A glutamate on one of the target's strands was the busiest residue of this site: in the starting model, the binder met it with a backbone hydrogen bond, a salt bridge and side-chain packing all at once. The target was a bacterial dihydrolipoamide acyltransferase, possibly just one domain of it, and the binder was a nanobody of 116 residues. All structures here were computed, and every verdict on binding is a prediction from an interface score, not a measurement.

Target sequence: MLEIRIPQASMEMTEGYVAEWLADDGDQVAEGQVIYVLEADKAQLEVESPANGVLRVIAEVDTAYPVGHVVATIEES

Starting nanobody: QVQLQESGGGLVQAGGSLRLSCVASGRIDSNYYMVWFRQAPGKERKFVAAIHGGITMRAESVKGRFTISRDNAKNTVHLQMNSLKPEDTAVYYCHSHSSDSGDEYWGKGTQVTVSS

Backbone model:
Amino acid sequence: MLEIRIPQASMEMTEGYVAEWLADDGDQVAEGQVIYVLEADKAQLEVESPANGVLRVIAEVDTAYPVGHVVATIEES
Amino acid sequence: QVQLQESGGGLVQAGGSLRLSCVASGRIDSNYYMVWFRQAPGKERKFVAAIHGGITMRAESVKGRFTISRDNAKNTVHLQMNSLKPEDTAVYYCHSHSSDSGDEYWGKGTQVTVSS
């Protein structure tokens, strides 16, 4: 099981939020597939799955979380 | 002490492709974010893409066109840039940082010019 966390995309970043899930809870995702849009400061970033597997969504959209907070997991297939 | 060196920049026509490389001198482990930024003349430096612990991310402005990858055996990060547009013209900087140590490193940059 892989944890998907709010990344520290810049040195100054302390928190961010999921603006949109681009894959649903329970979906099979592929390595490199975009799974969510991160909103942080002045940027929207696409975050990609690190592996093939089943996505388990944890975080709600539009809620701020600190860097490192687990937002989803991937059950590797 | 880590030094970052970019290569692969140049002049390319719109619709073309370039592949940038950033080689780190010294050990950069998986805890370091490896990041590409770019800066057009008279503009702020902007995030392009990052890789950390096998997770990749990219700015929406380059979605579908740019791909970041890392070759840990060669201590190298690549930025594959496809479907280039004139607005991609900028100096591209390799950057690395770690929240654990607070260290950060910048390359000197490589010029990318996309002509119409």
């Amino acid at each position: 099981m892989l944890e998907i966390r709010i990344p520290q995309a810049s040195m100054e970043m302390t928190e961010g939020y999921v603006a949109e899930w681009l894959a649903d809870d329970g979906d099979q995702v592929a390595e490199g597939q975009v799974i969510y849009v991160l909103e942080a400061d002045k940027a929207q970033l696409e975050v990609e799955s690190p592996a093939n597997g089943v996505l388990r969504v944890i975080a709600e959209v539009d809620t701020a979380y600190p860097v490192g907070h687990v937002v989803a997991t991937i059950e590797e297939s | 002490q880590v030094q970052l060196q970019e290569s692969g920049g140049g002049l390319v026509q719109a619709g073309g492709s370039l592949r940038l490389s950033c080689v780190a001198s010294g050990r950069i482990d998986s805890n370091y974010y490896m990041v590409w930024f770019r800066q057009a003349p008279g503009k702020e430096r902007k995030f392009v893409a990052a890789i950390h612990g096998g997770i990749t991310m990219r700015a929406e402005s380059v979605k579908g066109r740019f791909t970041i990858s890392r070759d840990n055996a060669k201590n190298t990060v690549h930025l594959q840039m496809n479907s280039l547009k004139p607005e991609d013209t900028a100096v591209y900087y390799c950057h690395s940082h770690s929240s654990d140590s607070g260290d950060e490193y910048w390359g000197k940059g490589t010029q990318v010019t996309v002509s119409s």

Numbering runs sequentially along each chain, without an antibody scheme. The glutamate was target E46, in the strand running from Q44 to E48. Binder residues 56 to 60 lay along that strand, while binder Y33, H97 and E104 met a target loop running from P7 to M11. Each variant carried one binder edit and was compared with the baseline, the best design up to that point.

## Variant 1: A59V

Binder A59, in CDR2, only grazed target Q44 and L45. With valine there, the design was superior by the score, and A59V entered the baseline. V59 packed against L45. Its two extra methyl groups probably reached a hydrophobic surface that alanine was too short to cover, and valine also suits an extended backbone.

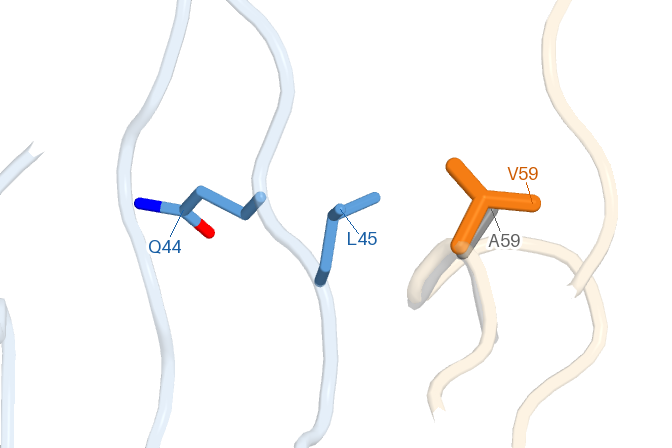
A59V beside target Q44 and L45, with the old side chain in gray, the new one in orange and target residues in blue. Throughout, dashed lines are the polar contacts of just the one model drawn; some don't hold up in repeat predictions, and the text doesn't count them.

## Variant 2: R58D

Binder R58, also in CDR2, made a backbone hydrogen bond with target E46 and salt bridges with E46 and E48. The aspartate variant was far inferior by the score. It yielded no reliable pose, so its contacts could not be read. A negative charge facing two glutamates would be expected to replace attraction with repulsion.

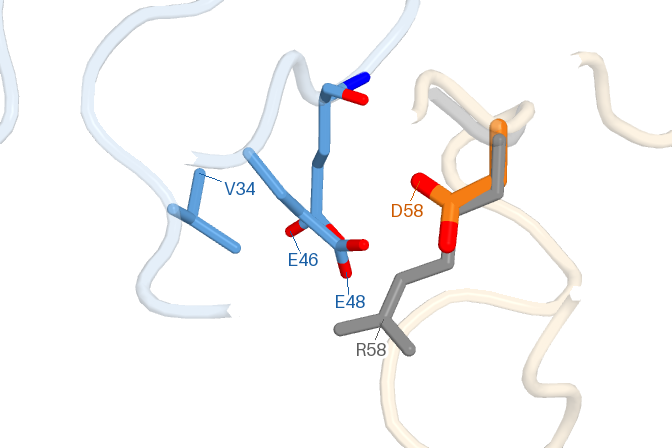
R58D, laid onto the earlier design's pose, with target V34, E46 and E48.

## Variant 3: G54W

Binder G54, in CDR2, sat at the fringe of the site, hardly touching target P50. Tryptophan proved inferior by the score, and glycine stayed. Despite its size, W54 also only brushed P50. The contacts did not explain the loss, though the bulky ring may have been awkward for the loop to accommodate.

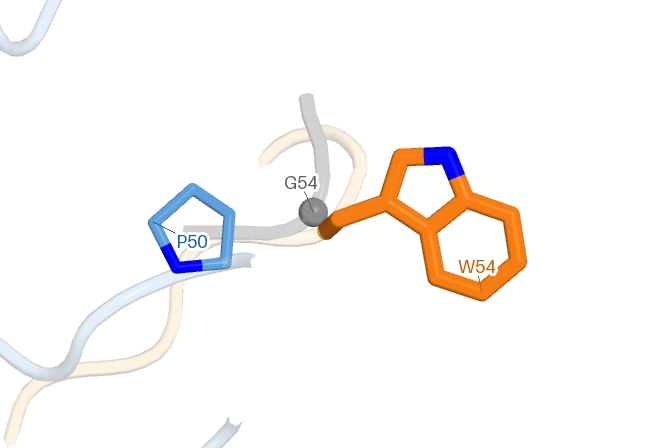
G54W near target P50.

## Variant 4: Y33W

Binder Y33, in CDR1, packed against target P7 and Q8 and hydrogen-bonded to the backbone of Q8. By the score, the tryptophan variant was far inferior. No trustworthy pose emerged. Tryptophan is wider than tyrosine and holds its hydrogen-bond donor elsewhere, so it may have been unable to reproduce the fit against this loop.

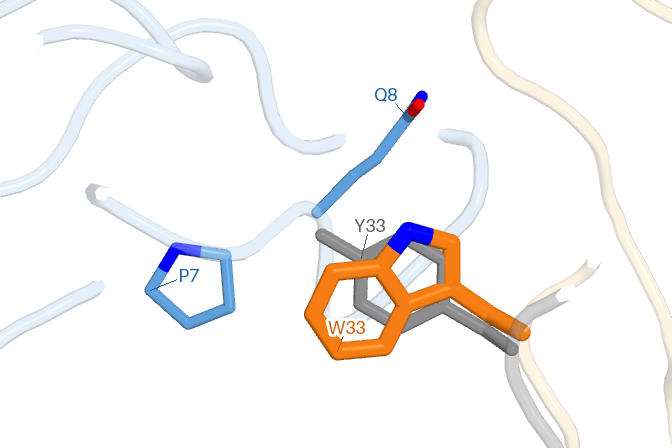
Y33W with target P7 and Q8.

## Variant 5: T56K

Binder T56, in CDR2, held target E48 through a backbone-to-backbone hydrogen bond and a further hydrogen bond. Lysine made the design far superior by the score, and the baseline became A59V+T56K. K56 kept the backbone bond and packed against E48 in place of the other bond. No salt bridge appeared, so the likely benefit was its long side chain lying along E48, perhaps helped by general attraction to an acidic surface.

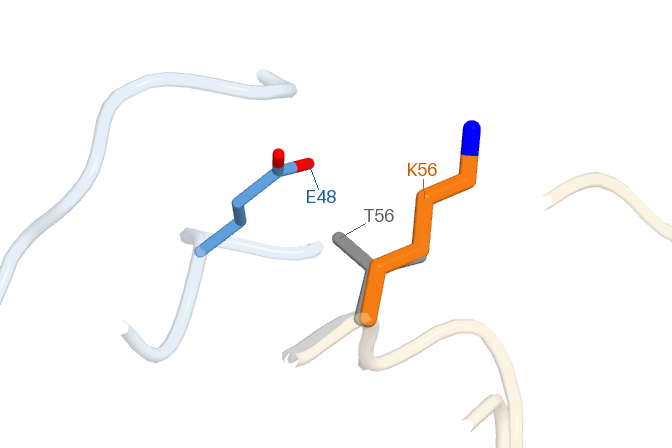
T56K next to target E48.

## Variant 6: R58N

Binder R58 still paired with the backbone of target E46 and formed salt bridges to E46 and E48. Asparagine left the design inferior by the score, so arginine remained. N58 kept only the backbone bond. In addition, binder V59 lost its packing on target L45, and binder E60 came close to the like-charged E46. This short, neutral amide apparently offered nothing to replace the salt bridges, although it avoided aspartate's added negative charge.

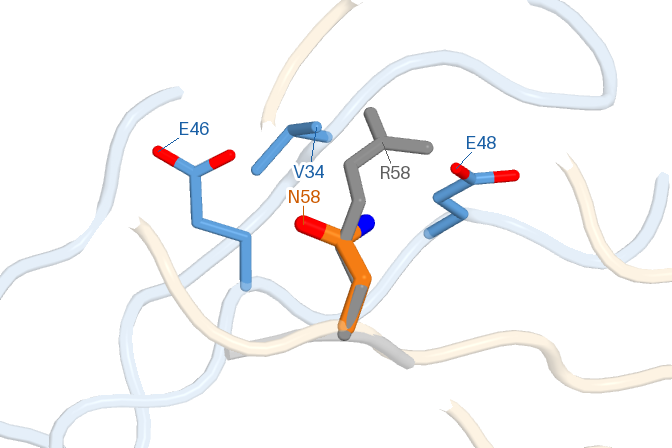
R58N with target V34, E46 and E48.

## Variant 7: D103E

Binder D103, in CDR3, made only glancing contact with target M11. The glutamate variant was level with the baseline by the score and was not kept. E103 was just as marginal a neighbour of M11. The same charge on a slightly longer side chain probably mattered little so far out on the rim.

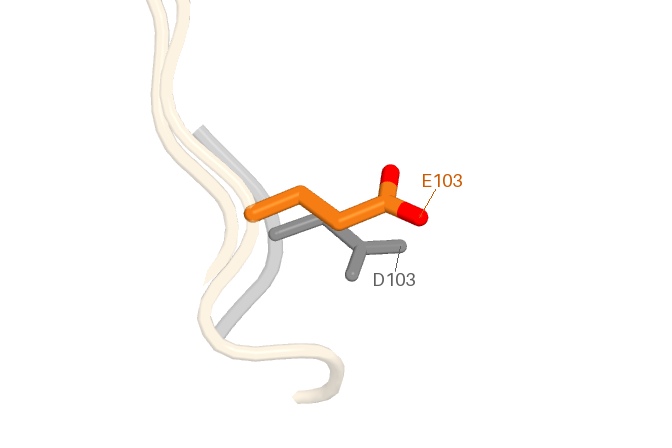
D103E, with no target residue close enough to be drawn.

## Variant 8: K56P

Binder K56 lay against target E48 and shared a backbone hydrogen bond with it. Proline came out far inferior by the score. Yet P56 retained both kinds of contact, so these alone did not account for the drop. Proline removes the positive charge, restricts the backbone and has no amide hydrogen to donate, any of which could have hurt a segment pairing with an acidic strand.

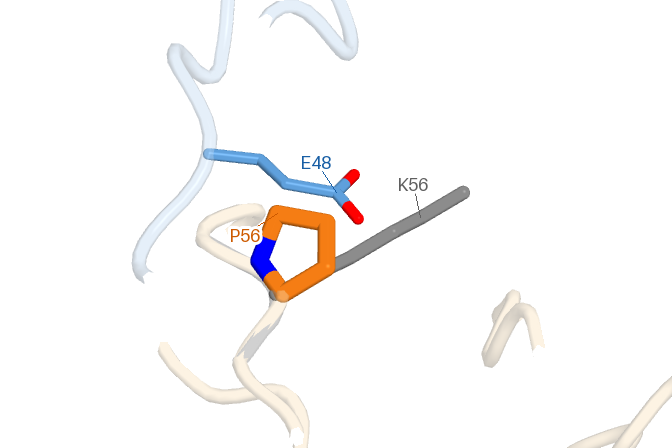
K56P next to target E48.

## Variant 9: Y33E

The ring of binder Y33 rested on target P7 and Q8, and the residue hydrogen-bonded to the Q8 backbone. With glutamate in its place, the design was far inferior by the score. E33 packed only on Q8. Binder H97 also lost its hydrogen bond to the Q8 backbone and its packing on target S10, while binder I55 gained contact with target I4. Tyrosine thus seemed to support its neighbour's hold on the loop as well as its own.

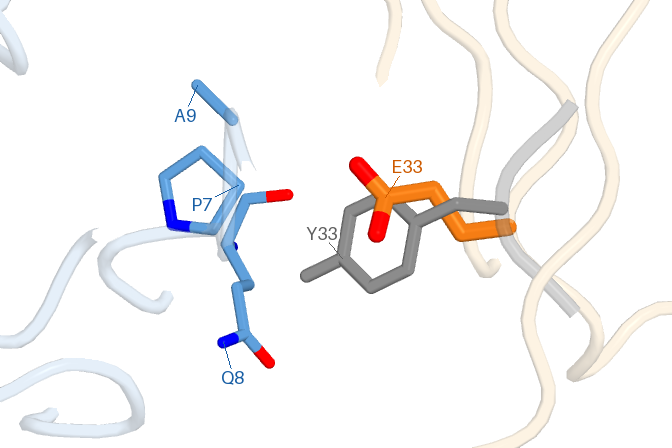
Y33E with target P7, Q8 and A9.

## Variant 10: Y33D

This edit put aspartate in place of binder Y33, the partner of target P7 and Q8. The score rated the variant far inferior, and tyrosine stayed. D33 made no lasting contact with the target. As with glutamate, binder H97 lost its bond to Q8 and its packing on S10, and binder I55 picked up target I4. A short acid probably could neither cover the proline nor reach the loop's backbone.

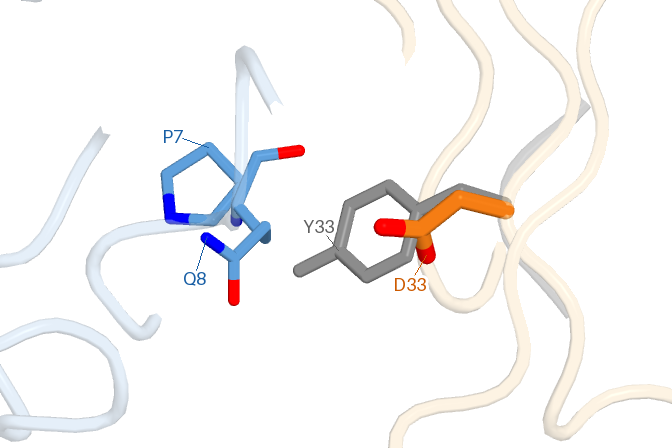
Y33D with target P7 and Q8.

## Variant 11: I55V

Binder I55, in CDR2, packed against target P50. Trimming it to valine gave a design superior by the score, making the baseline A59V+T56K+I55V. V55 still packed on P50, so the contacts offered no clear explanation. The smaller branched side chain may simply have sat more comfortably while preserving the hydrophobic contact.

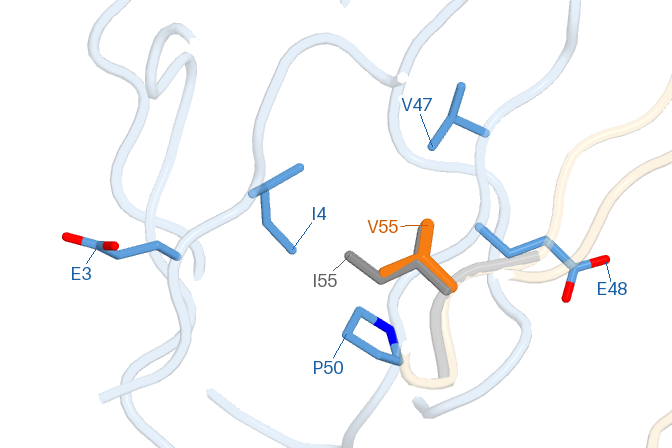
I55V with target P50 and nearby E3, I4, V47 and E48.

## Variant 12: K56T

This edit returned binder K56, which packed on target E48 and bonded to its backbone, to the original threonine. The reversion was inferior by the score, and lysine was retained. T56 kept the backbone bond and regained its extra hydrogen bond to E48, while binder E60 came close to the like-charged target E46. In both backgrounds, lysine's length and charge appeared to be worth more than that extra bond.

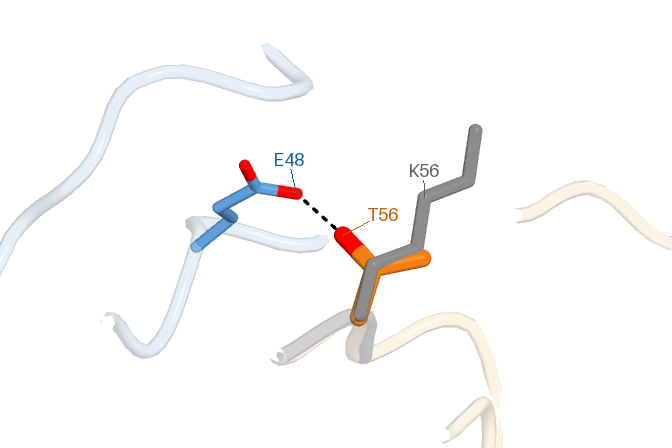
K56T next to target E48.

## Variant 13: V35I

Binder V35, in CDR1, scarcely reached target A9. Isoleucine made no real difference by the score, so valine stayed. I35 skimmed both Q8 and A9 without packing firmly on either. One more carbon was probably too little to create a useful contact.

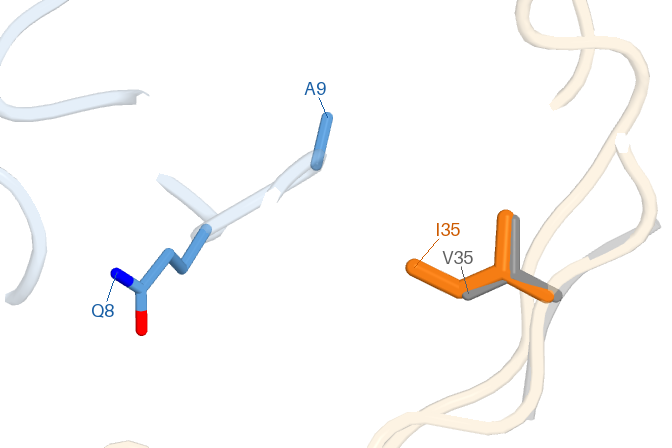
V35I near target Q8 and A9.

## Variant 14: R58H

Binder R58 bridged the charges of target E46 and E48 and bonded to the E46 backbone. By the score, histidine was about equal, and it was not adopted. H58 kept the backbone bond and hydrogen-bonded to E48. Binder K63 now formed a salt bridge with E46, and binder E60 packed on E46 despite their like charges. The new polar contacts may have made up for arginine's, which would explain why histidine held its ground where asparagine had not.

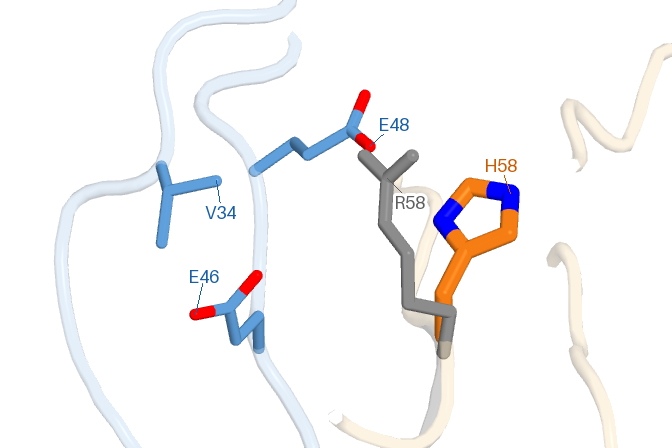
R58H with target V34, E46 and E48.

## Variant 15: G54A

Binder G54 had only a faint contact with target P50. The alanine variant was comparable to the baseline by the score and was set aside. A54 did pack on P50, but a small contact at the exposed edge of an interface may contribute very little.

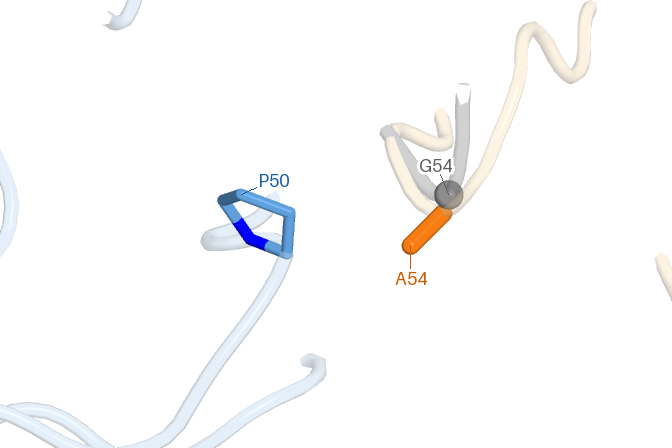
G54A near target P50.

## Variant 16: Y33W

Tryptophan was tried again at binder Y33, now with T56K+I55V also present; the tyrosine still packed on target P7 and Q8 and bonded to the Q8 backbone. The result was again far inferior by the score. This time a pose was obtained, in which W33 packed on both residues but lacked the hydrogen bond. Aromatic packing alone seemed insufficient, and all the substitutions here pointed to a need for tyrosine's particular shape and hydroxyl.

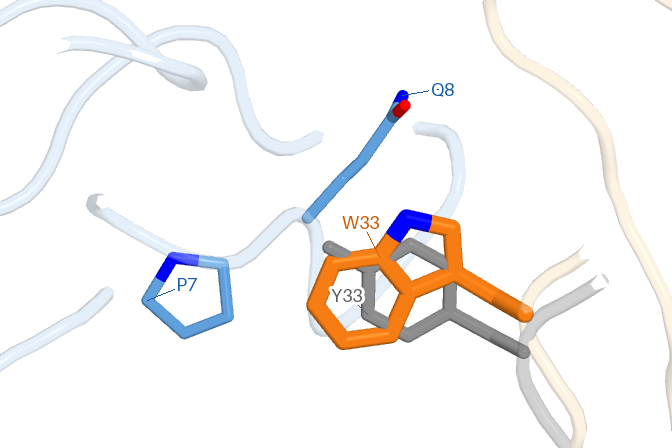
Y33W in the later baseline, with target P7 and Q8.

## Variant 17: G54K

Lysine replaced binder G54, which lay just within reach of target P50. The score was essentially unchanged, and glycine remained. K54 packed on P50, as alanine had, but formed no salt bridge. The position appeared to tolerate a small or flexible side chain without rewarding it, and only bulky tryptophan had carried a cost.

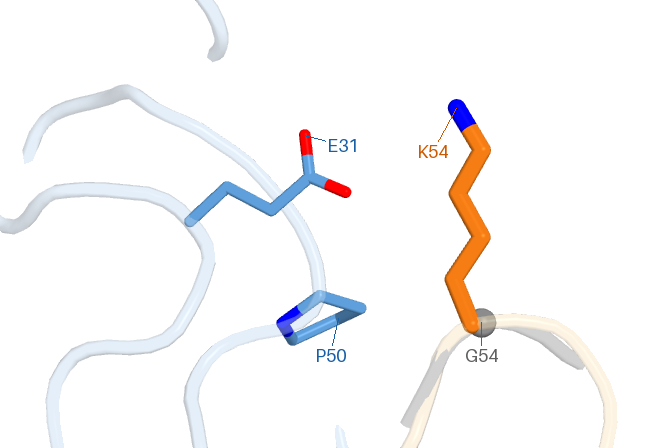
G54K with target E31 and P50.

## The final design

The best design overall was I55V+T56K+A59V, with all three edits in CDR2. It was far superior to the start by the score, and its interface was predicted with confidence.

Final nanobody: QVQLQESGGGLVQAGGSLRLSCVASGRIDSNYYMVWFRQAPGKERKFVAAIHGGVKMRVESVKGRFTISRDNAKNTVHLQMNSLKPEDTAVYYCHSHSSDSGDEYWGKGTQVTVSS

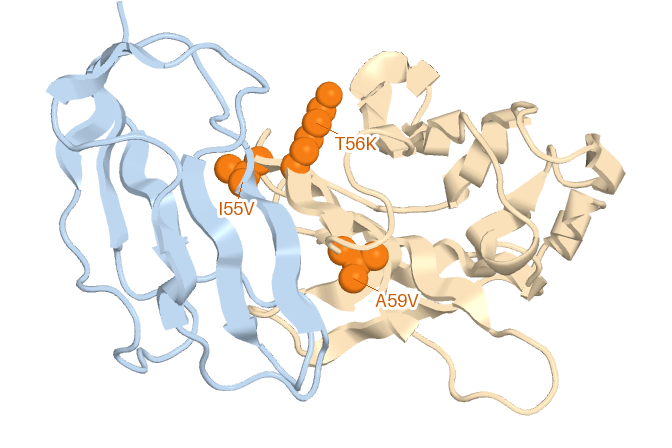
The whole final complex, with the target in pale blue, the binder in pale orange and the side chains that differ from the start as orange spheres.

## What this target wants

Along the target strand from Q44 to E48, the predictions favored backbone pairing through binder positions 56, 58 and 60, with side chains matched to the strand's alternating character. Facing the acidic E46 and E48, they favored lysine at 56 and arginine at 58, where histidine did about as well. Facing the hydrophobic residues, they favored valine at 59 against L45 and valine at 55 against P50.

At the target loop from P7 to M11, they favored tyrosine at 33, which supplied both ring packing and a hydrogen bond to the Q8 backbone, with binder H97 gripping the same loop. Binder F47, M57, E60, K63, H97 and E104 all contacted the target but were never edited, so their best side chains remain unknown.

The predictions argued against aspartate or asparagine at 58, proline or a return to threonine at 56, tryptophan or an acid at 33, and tryptophan at 54. Modest edits at the marginal positions 35, 54 and 103 brought no predicted gain in binding.